A serine at the start of a helix, beside an exposed isoleucine and a stretch of nonpolar surface, marks the binding site on the phosphopantetheine-binding protein of Isosphaera pallida. The binder was an antibody Fv. All structures and effects on binding described here are a model's estimates, and none was measured.

Target sequence: MNPTSTSGTPVAEIVDMIKRLGKLESLDPSVDFYEAGFSSINALQLLTELEDRFKVTLADDDFIAARTAVALRDLIDAQRR

Starting binder: VH: EVQLVESGGGVVQPGRSLRLSCAASEFLGSFDFMHWVRQAPGKGLEWVALIIIGIDDKYYADSVKGRFTISRDNSKNTLYLQMNSLRAEDTAVYYCARITLSRRTGGISSDVWGQGTTVTVSS VL: EIVMTQSPAFMSATPGDKVNISCKASQDIDKNLNWYQQKPGEAAIFIIQEASILRPGISPRFSGSGYGTDFTLTINNIESEDAAYYFCLQSYNDRFTFGGGTKVEIK

The two are predicted to dock like this:
């Protein structure tokens, strides 16, 4: 049985956060957002906003390894279970 | 408190290379930013290069891009600046610094500077 | 590259004066403007963060203001130990830039 994300974290909202903080005009949720132009200087603020918005705690190294909006969604969903 | 000690400065001819080192007294966190700032004699401060430790992203001033490389030892307490194709205008005191960002705002919340090491490029 | 323009390049002040140092960014940098003090023969000291937040241990005679492109460092009741070079630094993006500096002398 596949774990389902039917009540999971909306990827579109994570994409919007990354775009806003990284000043990106567009972002495919499956593309490495650092390679798409998201500056690493904004990474800590992204981590903090994700934790505040979704009421989770994400380990620094787990966050750093999650380089796509989809991977961040999956990381957040894993913490909320 | 972390302490930073630069070394590797010296006098070299134009076109030669030097490697600067910056030893940190404590382990650096994943979101710590390390950077090099230089000051030519009688001139202002110029930012040179930056690395974000855990993400390993590197950024350079236009004046040094393609000639300088910032790096760190994966055993973690030493930052390097490899300076190739040195020019007279690279003559400066080079400072290593650590920047900590605010989790709430993303702005610089603190820094620590080393004492500097002097590089002189002259014929 | 974000260009930071400081003015004046040099000023002379008398103890007790109020001085203002301007820093202008070539683009909107929000509040990502930092001020440093460098006394002769010394390393720079971080004095104002995020345009207006005074660093711990820095005299309350120093204050910062501004948002977007126009920023000001203010030194109230200036003292002889305030003779220094003052620099702004933008940290808006991953390629930081300093202003050209303002040398302040005290008579």
């Amino acid at each position: 049985m596949n774990p389902t994300s039917t009540s999971g974290t909306p990827v579109a909202e994570i994409v919007d956060m990354i775009k806003r903080l990284g000043k990106l005009e567009s972002l495919d949720p499956s593309v490495d957002f650092y390679e798409a132009g998201f500056s690493s200087i904004n990474a800590l603020q992204l981590l903090t906003e994700l934790e505040d918005r979704f009421k989770v705690t994400l380990a620094d190294d787990d966050f750093i390894a999650a380089r796509t909006a989809v991977a961040l969604r999956d990381l957040i969903d894993a913490q909320r279970r | 408190e972390v302490q930073l000690v630069e070394s590797g400065g010296g006098v070299v001819q134009p076109g030669r290379s030097l490697r600067l080192s910056c030893a940190a007294s404590e382990f650096l966190g994943s979101f710590d930013f390390m950077h090099w700032v230089r000051q030519a004699p009688g001139k202002g401060l110029e930012w040179v290069a930056l690395i974000i430790i855990g993400i390993d992203d590197k950024y350079y001033a236009d004046s040094v891009k393609g000639r300088f490389t910032i790096s760190r030892d994966n055993s973690k307490n030493t930052l390097y600046l490899q300076m190739n194709s040195l020019r007279a205008e690279d003559t400066a005191v080079y400072y290593c610094a650590r920047i900590t960002l605010s989790r709430r705002t993303g702005g610089i919340s603190s820094d620590v500077w080393g004492q500097g090491t002097t590089v002189t490029v002259s014929s | 590259e974000i260009v930071m323009t400081q003015s004046p390049a040099f000023m002379s002040a008398t103890p007790g004066d109020k001085v203002n140092i301007s820093c202008k960014a070539s683009q909107d940098i929000d509040k990502n403007l930092n001020w440093y003090q460098q006394k002769p023969g010394e390393a720079a000291i971080f004095i104002i963060q995020e345009a207006s937040i005074l660093r711990p241990g820095i005299s309350p005679r120093f204050s910062g203001s501004g948002y977007g492109t126009d920023f000001t460092l203010t030194i109230n009741n200036i003292e002889s130990e305030d003779a220094a070079y003052y620099f702004c630094l933008q940290s808006y993006n991953d390629r930081f830039t300093f202003g050209g500096g303002t040398k302040v002398e005290i008579k």

Numbering runs sequentially along each chain rather than by an antibody scheme. Binder residues are marked VH or VL, and unmarked residues belong to the target. Each round edited the incumbent, the best design so far.

Round 1 combined VH F31Y and VH I55L. VH Phe31, in CDR-H1, lay against Ala43, Leu44, Leu47, Asp60, Phe63 and Ile64, while VH Ile55, in CDR-H2, met Tyr34, Ser40 and Ile64. With these edits, the binder was predicted to bind about as before, and the starting design stayed. The tyrosine kept all but Ala43, and the leucine kept its predecessor's partners, probably because both resembled what they replaced.

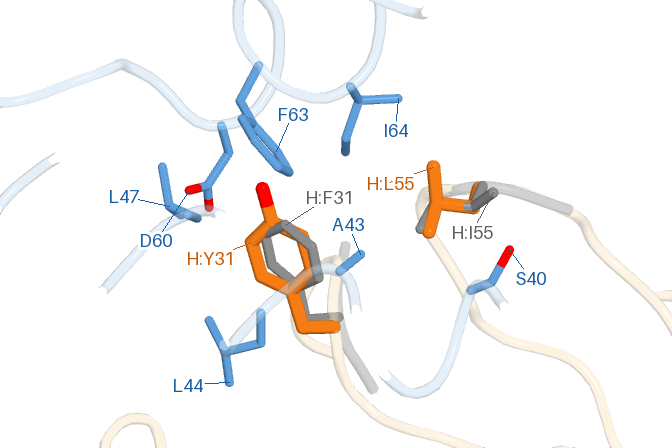
VH F31Y and I55L near Ser40, Leu44, Phe63 and Ile64, with old side chains gray, new ones orange and target residues blue. In every panel, a dashed line is a polar contact in that particular model; a bond that most other predictions lack is treated as absent in the text.

Round 2 paired VH Y59L with VH S102A. VH Tyr59, in CDR-H2, hydrogen-bonded to the backbone and side chain of Ser40; VH Ser102, in CDR-H3, had no lasting contact. Compared with the incumbent, the pair produced looser predicted binding. The leucine met Ile41 instead, the pose shifted, and VL lost its contacts with Lys23 and Ser39. The missing hydroxyl may have helped position the Fv.

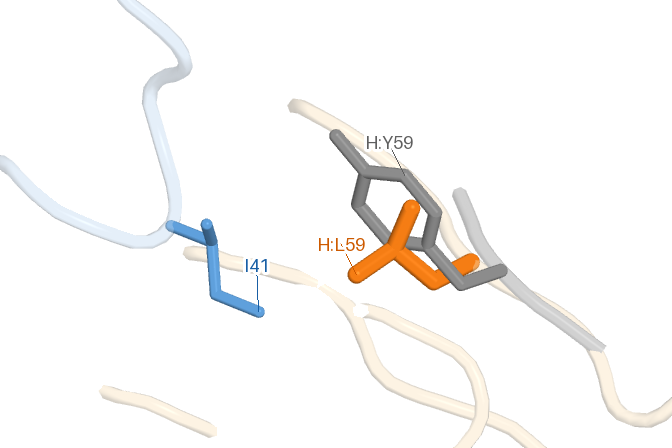
VH Y59L near Ile41, with the old binder laid onto the new pose.

Round 3 introduced VH S30K and VH I55F. VH Ser30, in CDR-H1, hydrogen-bonded to Asp61, and VH Ile55 still met Tyr34, Ser40 and Ile64. The modelled interaction gained strength, and this variant became the incumbent. The lysine formed a salt bridge with Asp61 and leaned on Ile64, while the phenylalanine additionally reached Ala43. Charge pairing and fuller nonpolar coverage could each have helped.

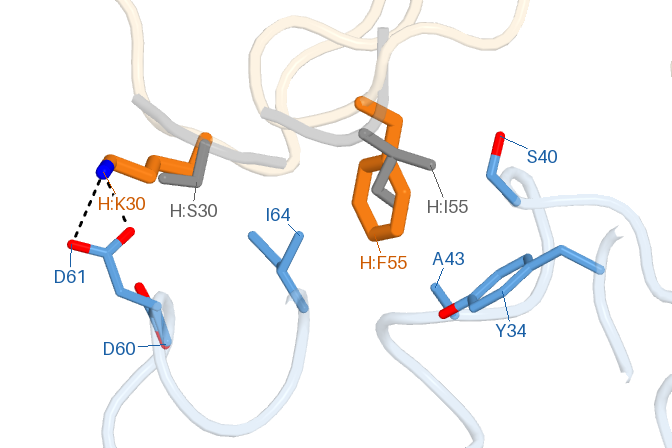
VH S30K and I55F with Tyr34, Ser40, Ala43, Asp61 and Ile64.

Round 4 made VH I52V and VH R104E. VH Ile52, in CDR-H2, rested on Ser40 and Ile41; VH Arg104, in CDR-H3, only grazed Gln45. Here predicted binding got better, and both edits were carried forward. The valine kept the same partners, and the glutamate made no lasting contact. VH Leu101 gained contact with Leu44, while VH Asp57 lost its hydrogen bond to Ser40. These changes do not clearly explain the gain.

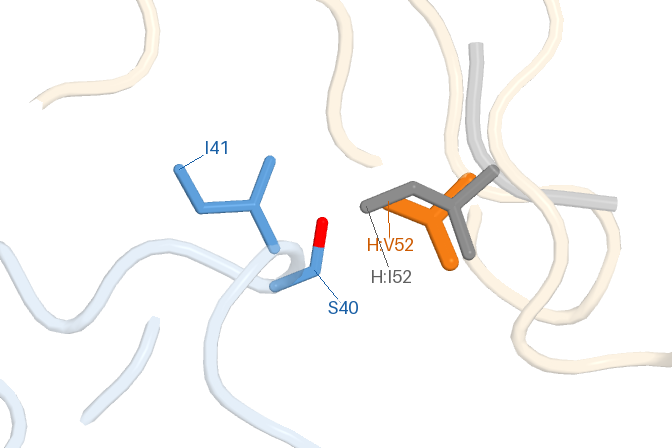
VH I52V beside Ser40 and Ile41.

Round 5 tested VH F31L with VL Y92T. VH Phe31 occupied its broad patch, and VL Tyr92, in CDR-L3, lay against Lys23. Introducing both gave much looser binding in the model. The leucine lost Ala43, Leu47 and Phe63, the threonine made no stable contact, and VL Asp94 let go of Ser39 and Ile41. Both replacements were presumably too short to cover what the rings had covered.

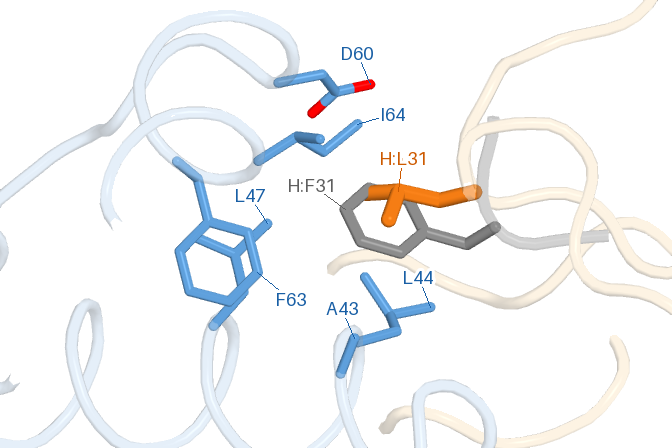
VH F31L facing Ala43, Leu44, Leu47, Phe63 and Ile64.

Round 6 brought VH L50I and VH L101I. VH Leu50, at CDR-H2, brushed Ile41, and VH Leu101, in CDR-H3, rested on Leu44. The model expected binding to fall sharply. VH Ile50 lost touch with the target, VH Ile101 met Ile41 instead of Leu44, and VH Tyr59 lost its hydrogen bonds to Ser40. Branching nearer the backbone may have disturbed the fit, despite new polar contacts elsewhere.

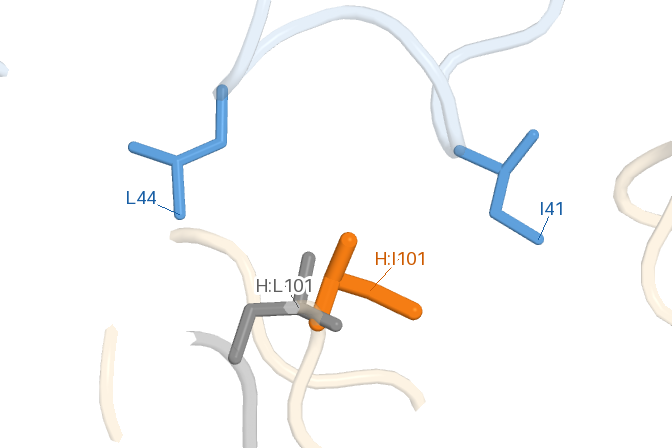
VH L101I with Ile41 and Leu44.

Round 7 joined VH L50I to VH Y59W, altering the light contact with Ile41 and the hydrogen-bonding partner of Ser40. The binder was now predicted to bind less readily. The isoleucine again made no lasting contact, the tryptophan merely skimmed Ser40, and VH Val52 lost Ile41. An indole can donate a hydrogen bond, but evidently did not reproduce the tyrosine's geometry.

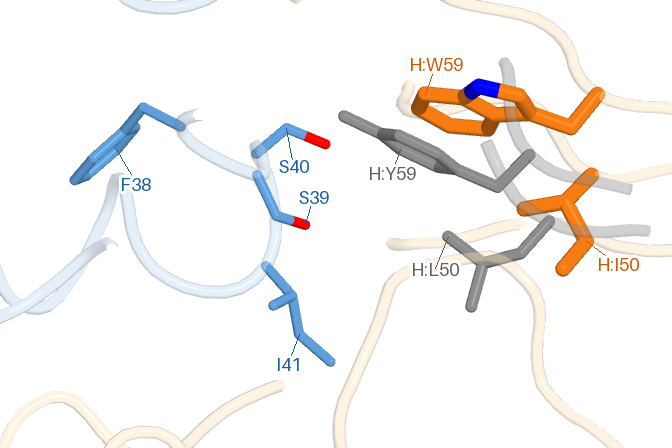
VH Y59W and L50I near Ser39, Ser40 and Ile41.

Round 8 combined VH Y59L and VL D94L. VH Tyr59 held Ser40, while VL Asp94, in CDR-L3, hydrogen-bonded to Ser39 and touched Ile41. Against the incumbent, the pair produced far looser computed binding. VH Leu59 found no steady partner, and VL Leu94 kept only Ile41. Nonpolar side chains cannot hydrogen-bond to these serines, which likely contributed to the loss.

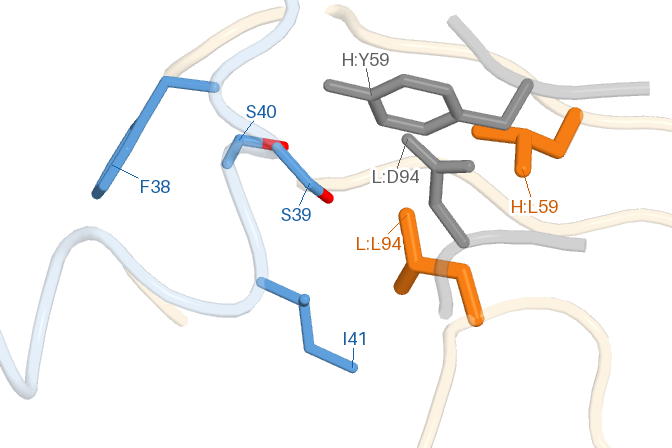
VL D94L and VH Y59L near Ser39, Ser40 and Ile41.

Round 9 made VH K30P and VH F55L. VH Lys30 paired with Asp61 and touched Ile64; VH Phe55 covered Tyr34, Ser40, Ala43 and Ile64. The predicted interaction lost a great deal of strength. The proline met Asp60 and Ile64 without a salt bridge, and the leucine fell short of Ala43. Both contacts gained in round 3 were gone, and proline may also have constrained the loop.

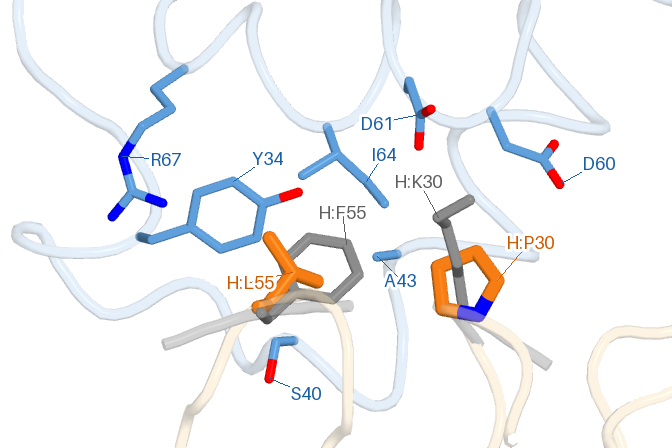
VH K30P and F55L with Tyr34, Ala43, Asp60, Asp61 and Ile64.

Round 10 paired VH K30N with VH L101F, replacing the partners of Asp61 and Leu44, respectively. In this case predicted binding got much worse. The asparagine hydrogen-bonded to Asp61 and still touched Ile64, while the phenylalanine only grazed Leu44. A neutral amide may be a poor substitute for a positive charge beside Asp60 and Asp61, though the ring could share the blame.

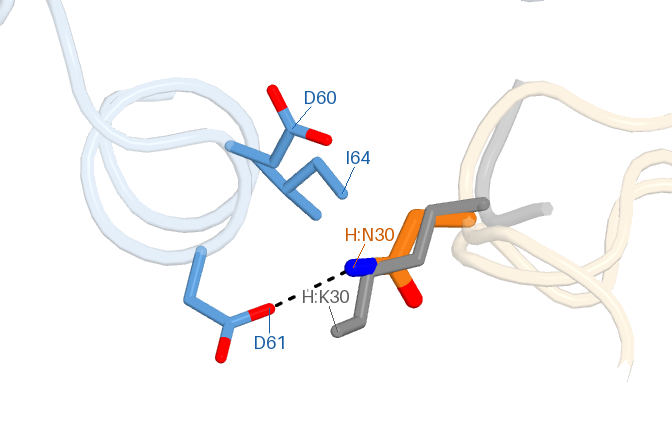
VH K30N near Asp60, Asp61 and Ile64.

Round 11 tested VH F31L with VH R103G. VH Phe31 spanned the nonpolar patch, and VH Arg103, in CDR-H3, lay along Leu44 and Thr48. Introducing them led to far looser modelled binding. The leucine kept only Leu44 and Ile64, the glycine made just glancing contacts, and VH Leu101 lost Leu44. Removing bulk from both positions probably left this helix poorly covered.

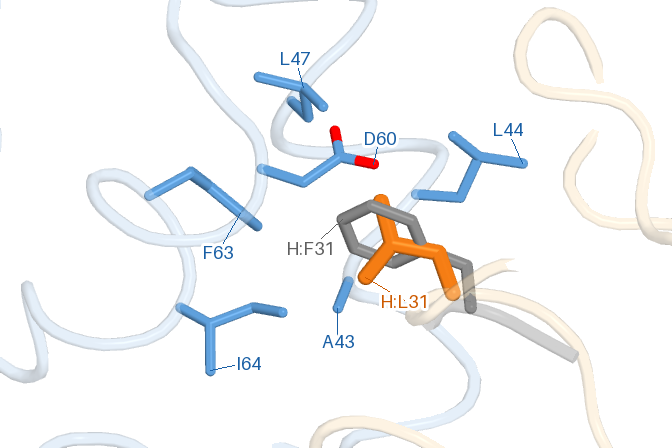
VH F31L with Leu44, Leu47, Phe63 and Ile64.

Round 12 combined VH F31L with VH L101V, at positions that both touched Leu44. The model expected binding to drop steeply. The leucine retained Leu44, Phe63 and Ile64 but not Ala43, Leu47 or Asp60; the valine lost contact, and VL Asp94 released Ser39. Every variant with VH Leu31 had fared badly, suggesting a need for a ring, although the edit was never made alone.

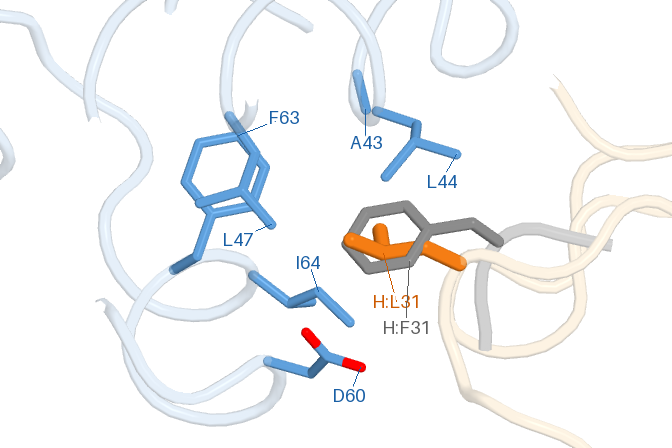
VH F31L against Leu44, Phe63 and Ile64.

Round 13 introduced VH L50G and VH F55G. VH Leu50 brushed Ile41, and VH Phe55 covered the surface from Tyr34 to Ile64. The resulting binder was predicted to bind far less readily. Neither glycine kept a contact, and VH Val52 lost Ile41. Stripping away these side chains likely left gaps and made CDR-H2 more flexible.

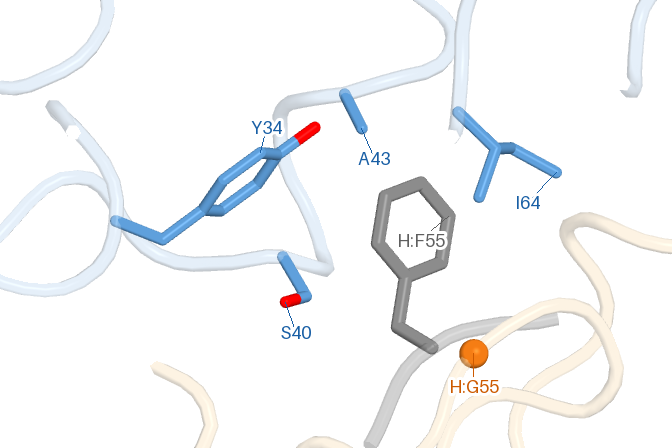
VH F55G opposite Tyr34, Ser40, Ala43 and Ile64.

Round 14 made VH F33Y and VH D57I. VH Phe33, in CDR-H1, rested on Ile41; VH Asp57, in CDR-H2, lightly touched Tyr34 and Ser40. Relative to the incumbent, the edits produced much looser predicted binding. The tyrosine added hydrogen bonds to Ser40 and the Ile41 backbone, and the isoleucine skimmed Ser40. However, VH Tyr59 lost its bonds to Ser40, so the new hydroxyl may simply have displaced an existing partner.

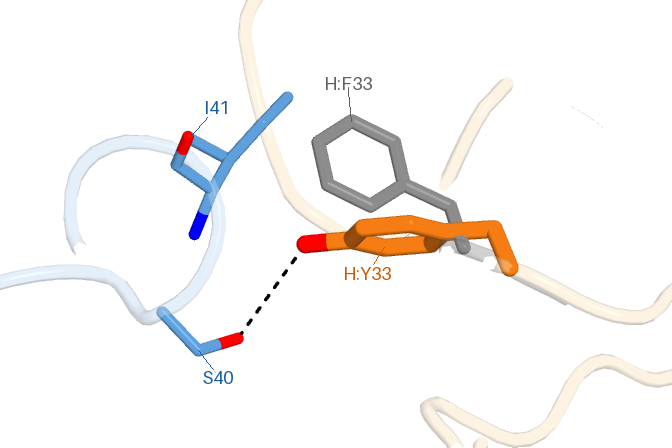
VH F33Y beside Ser40 and Ile41.

Round 15 paired VH L50I with VH Y59F, again changing the residues that brushed Ile41 and bonded to Ser40. The modelled interaction weakened greatly. The isoleucine made no lasting contact, and the phenylalanine only grazed Ser39 and Ile41. A ring without its hydroxyl apparently did not suffice, although VH L50I, present in other weakened variants, could also have contributed.

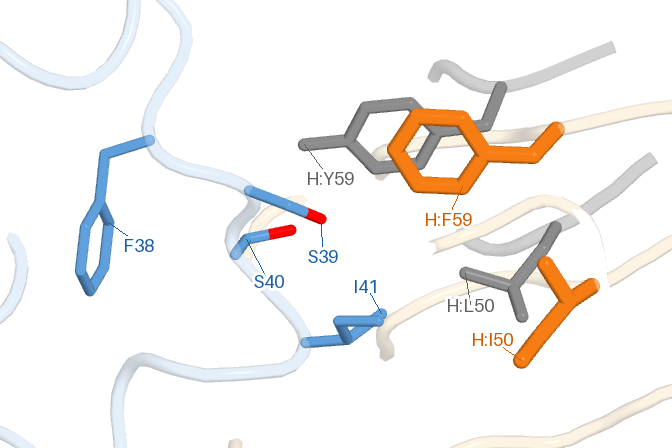
VH Y59F and L50I near Ser39, Ser40 and Ile41.

Round 16 combined VH F55Y and VH L101F. VH Phe55 met Tyr34, Ser40, Ala43 and Ile64, and VH Leu101 met Leu44. This time predicted binding stayed about where it was, and the incumbent remained. The tyrosine kept those partners and added a hydrogen bond to Tyr34, while the phenylalanine rested on Leu44. Both rings seemed tolerated, which points toward VH K30N as the larger problem in round 10.

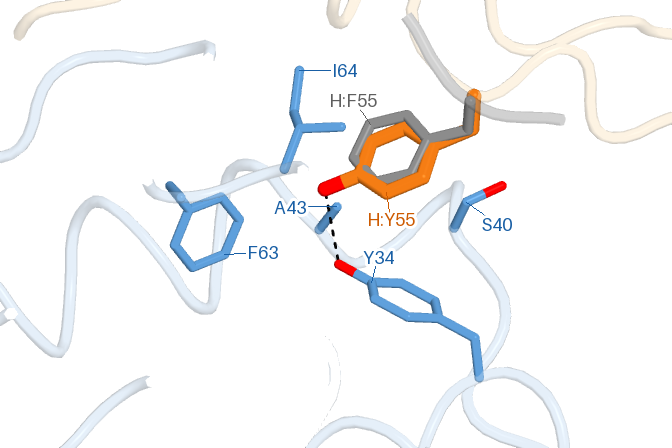
VH F55Y with Tyr34, Ser40, Ala43 and Ile64.

The best design overall came from round 4 and carried VH S30K, I52V, I55F and R104E. It was predicted to bind far better than the starting design, with a confidently modelled interface.

Final binder: VH: EVQLVESGGGVVQPGRSLRLSCAASEFLGKFDFMHWVRQAPGKGLEWVALIVIGFDDKYYADSVKGRFTISRDNSKNTLYLQMNSLRAEDTAVYYCARITLSRETGGISSDVWGQGTTVTVSS VL: EIVMTQSPAFMSATPGDKVNISCKASQDIDKNLNWYQQKPGEAAIFIIQEASILRPGISPRFSGSGYGTDFTLTINNIESEDAAYYFCLQSYNDRFTFGGGTKVEIK

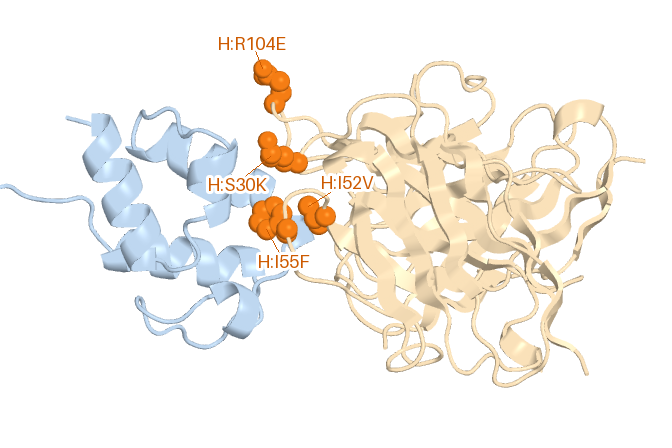
The final complex, with the target pale blue, the binder pale orange and side chains that differ from the start as orange spheres.

Because edits came in pairs, preferences at single positions are inferences. The predictions favor an aromatic ring at VH 31, over the patch around Leu44, Leu47 and Phe63, and another at VH 55, reaching Tyr34, Ala43 and Ile64. They favor lysine at VH 30 opposite Asp61, and hydrogen-bonding partners for the serines: VH Tyr59 for Ser40 and VL Asp94 for Ser39. Ile41 was best served by nonpolar VH Phe33 and VH Val52, with leucine left at VH 50. Leucine or perhaps phenylalanine at VH 101 covered Leu44, assisted by VH Arg103, while VL Tyr92 met Lys23.

The predictions argue against shrinking the aromatic side chains, removing the charge facing Asp61, placing glycine at contact positions, or putting isoleucine or valine at VH 101. Extra hydrogen bonds brought no predicted benefit when VH Tyr59 lost its hold on Ser40.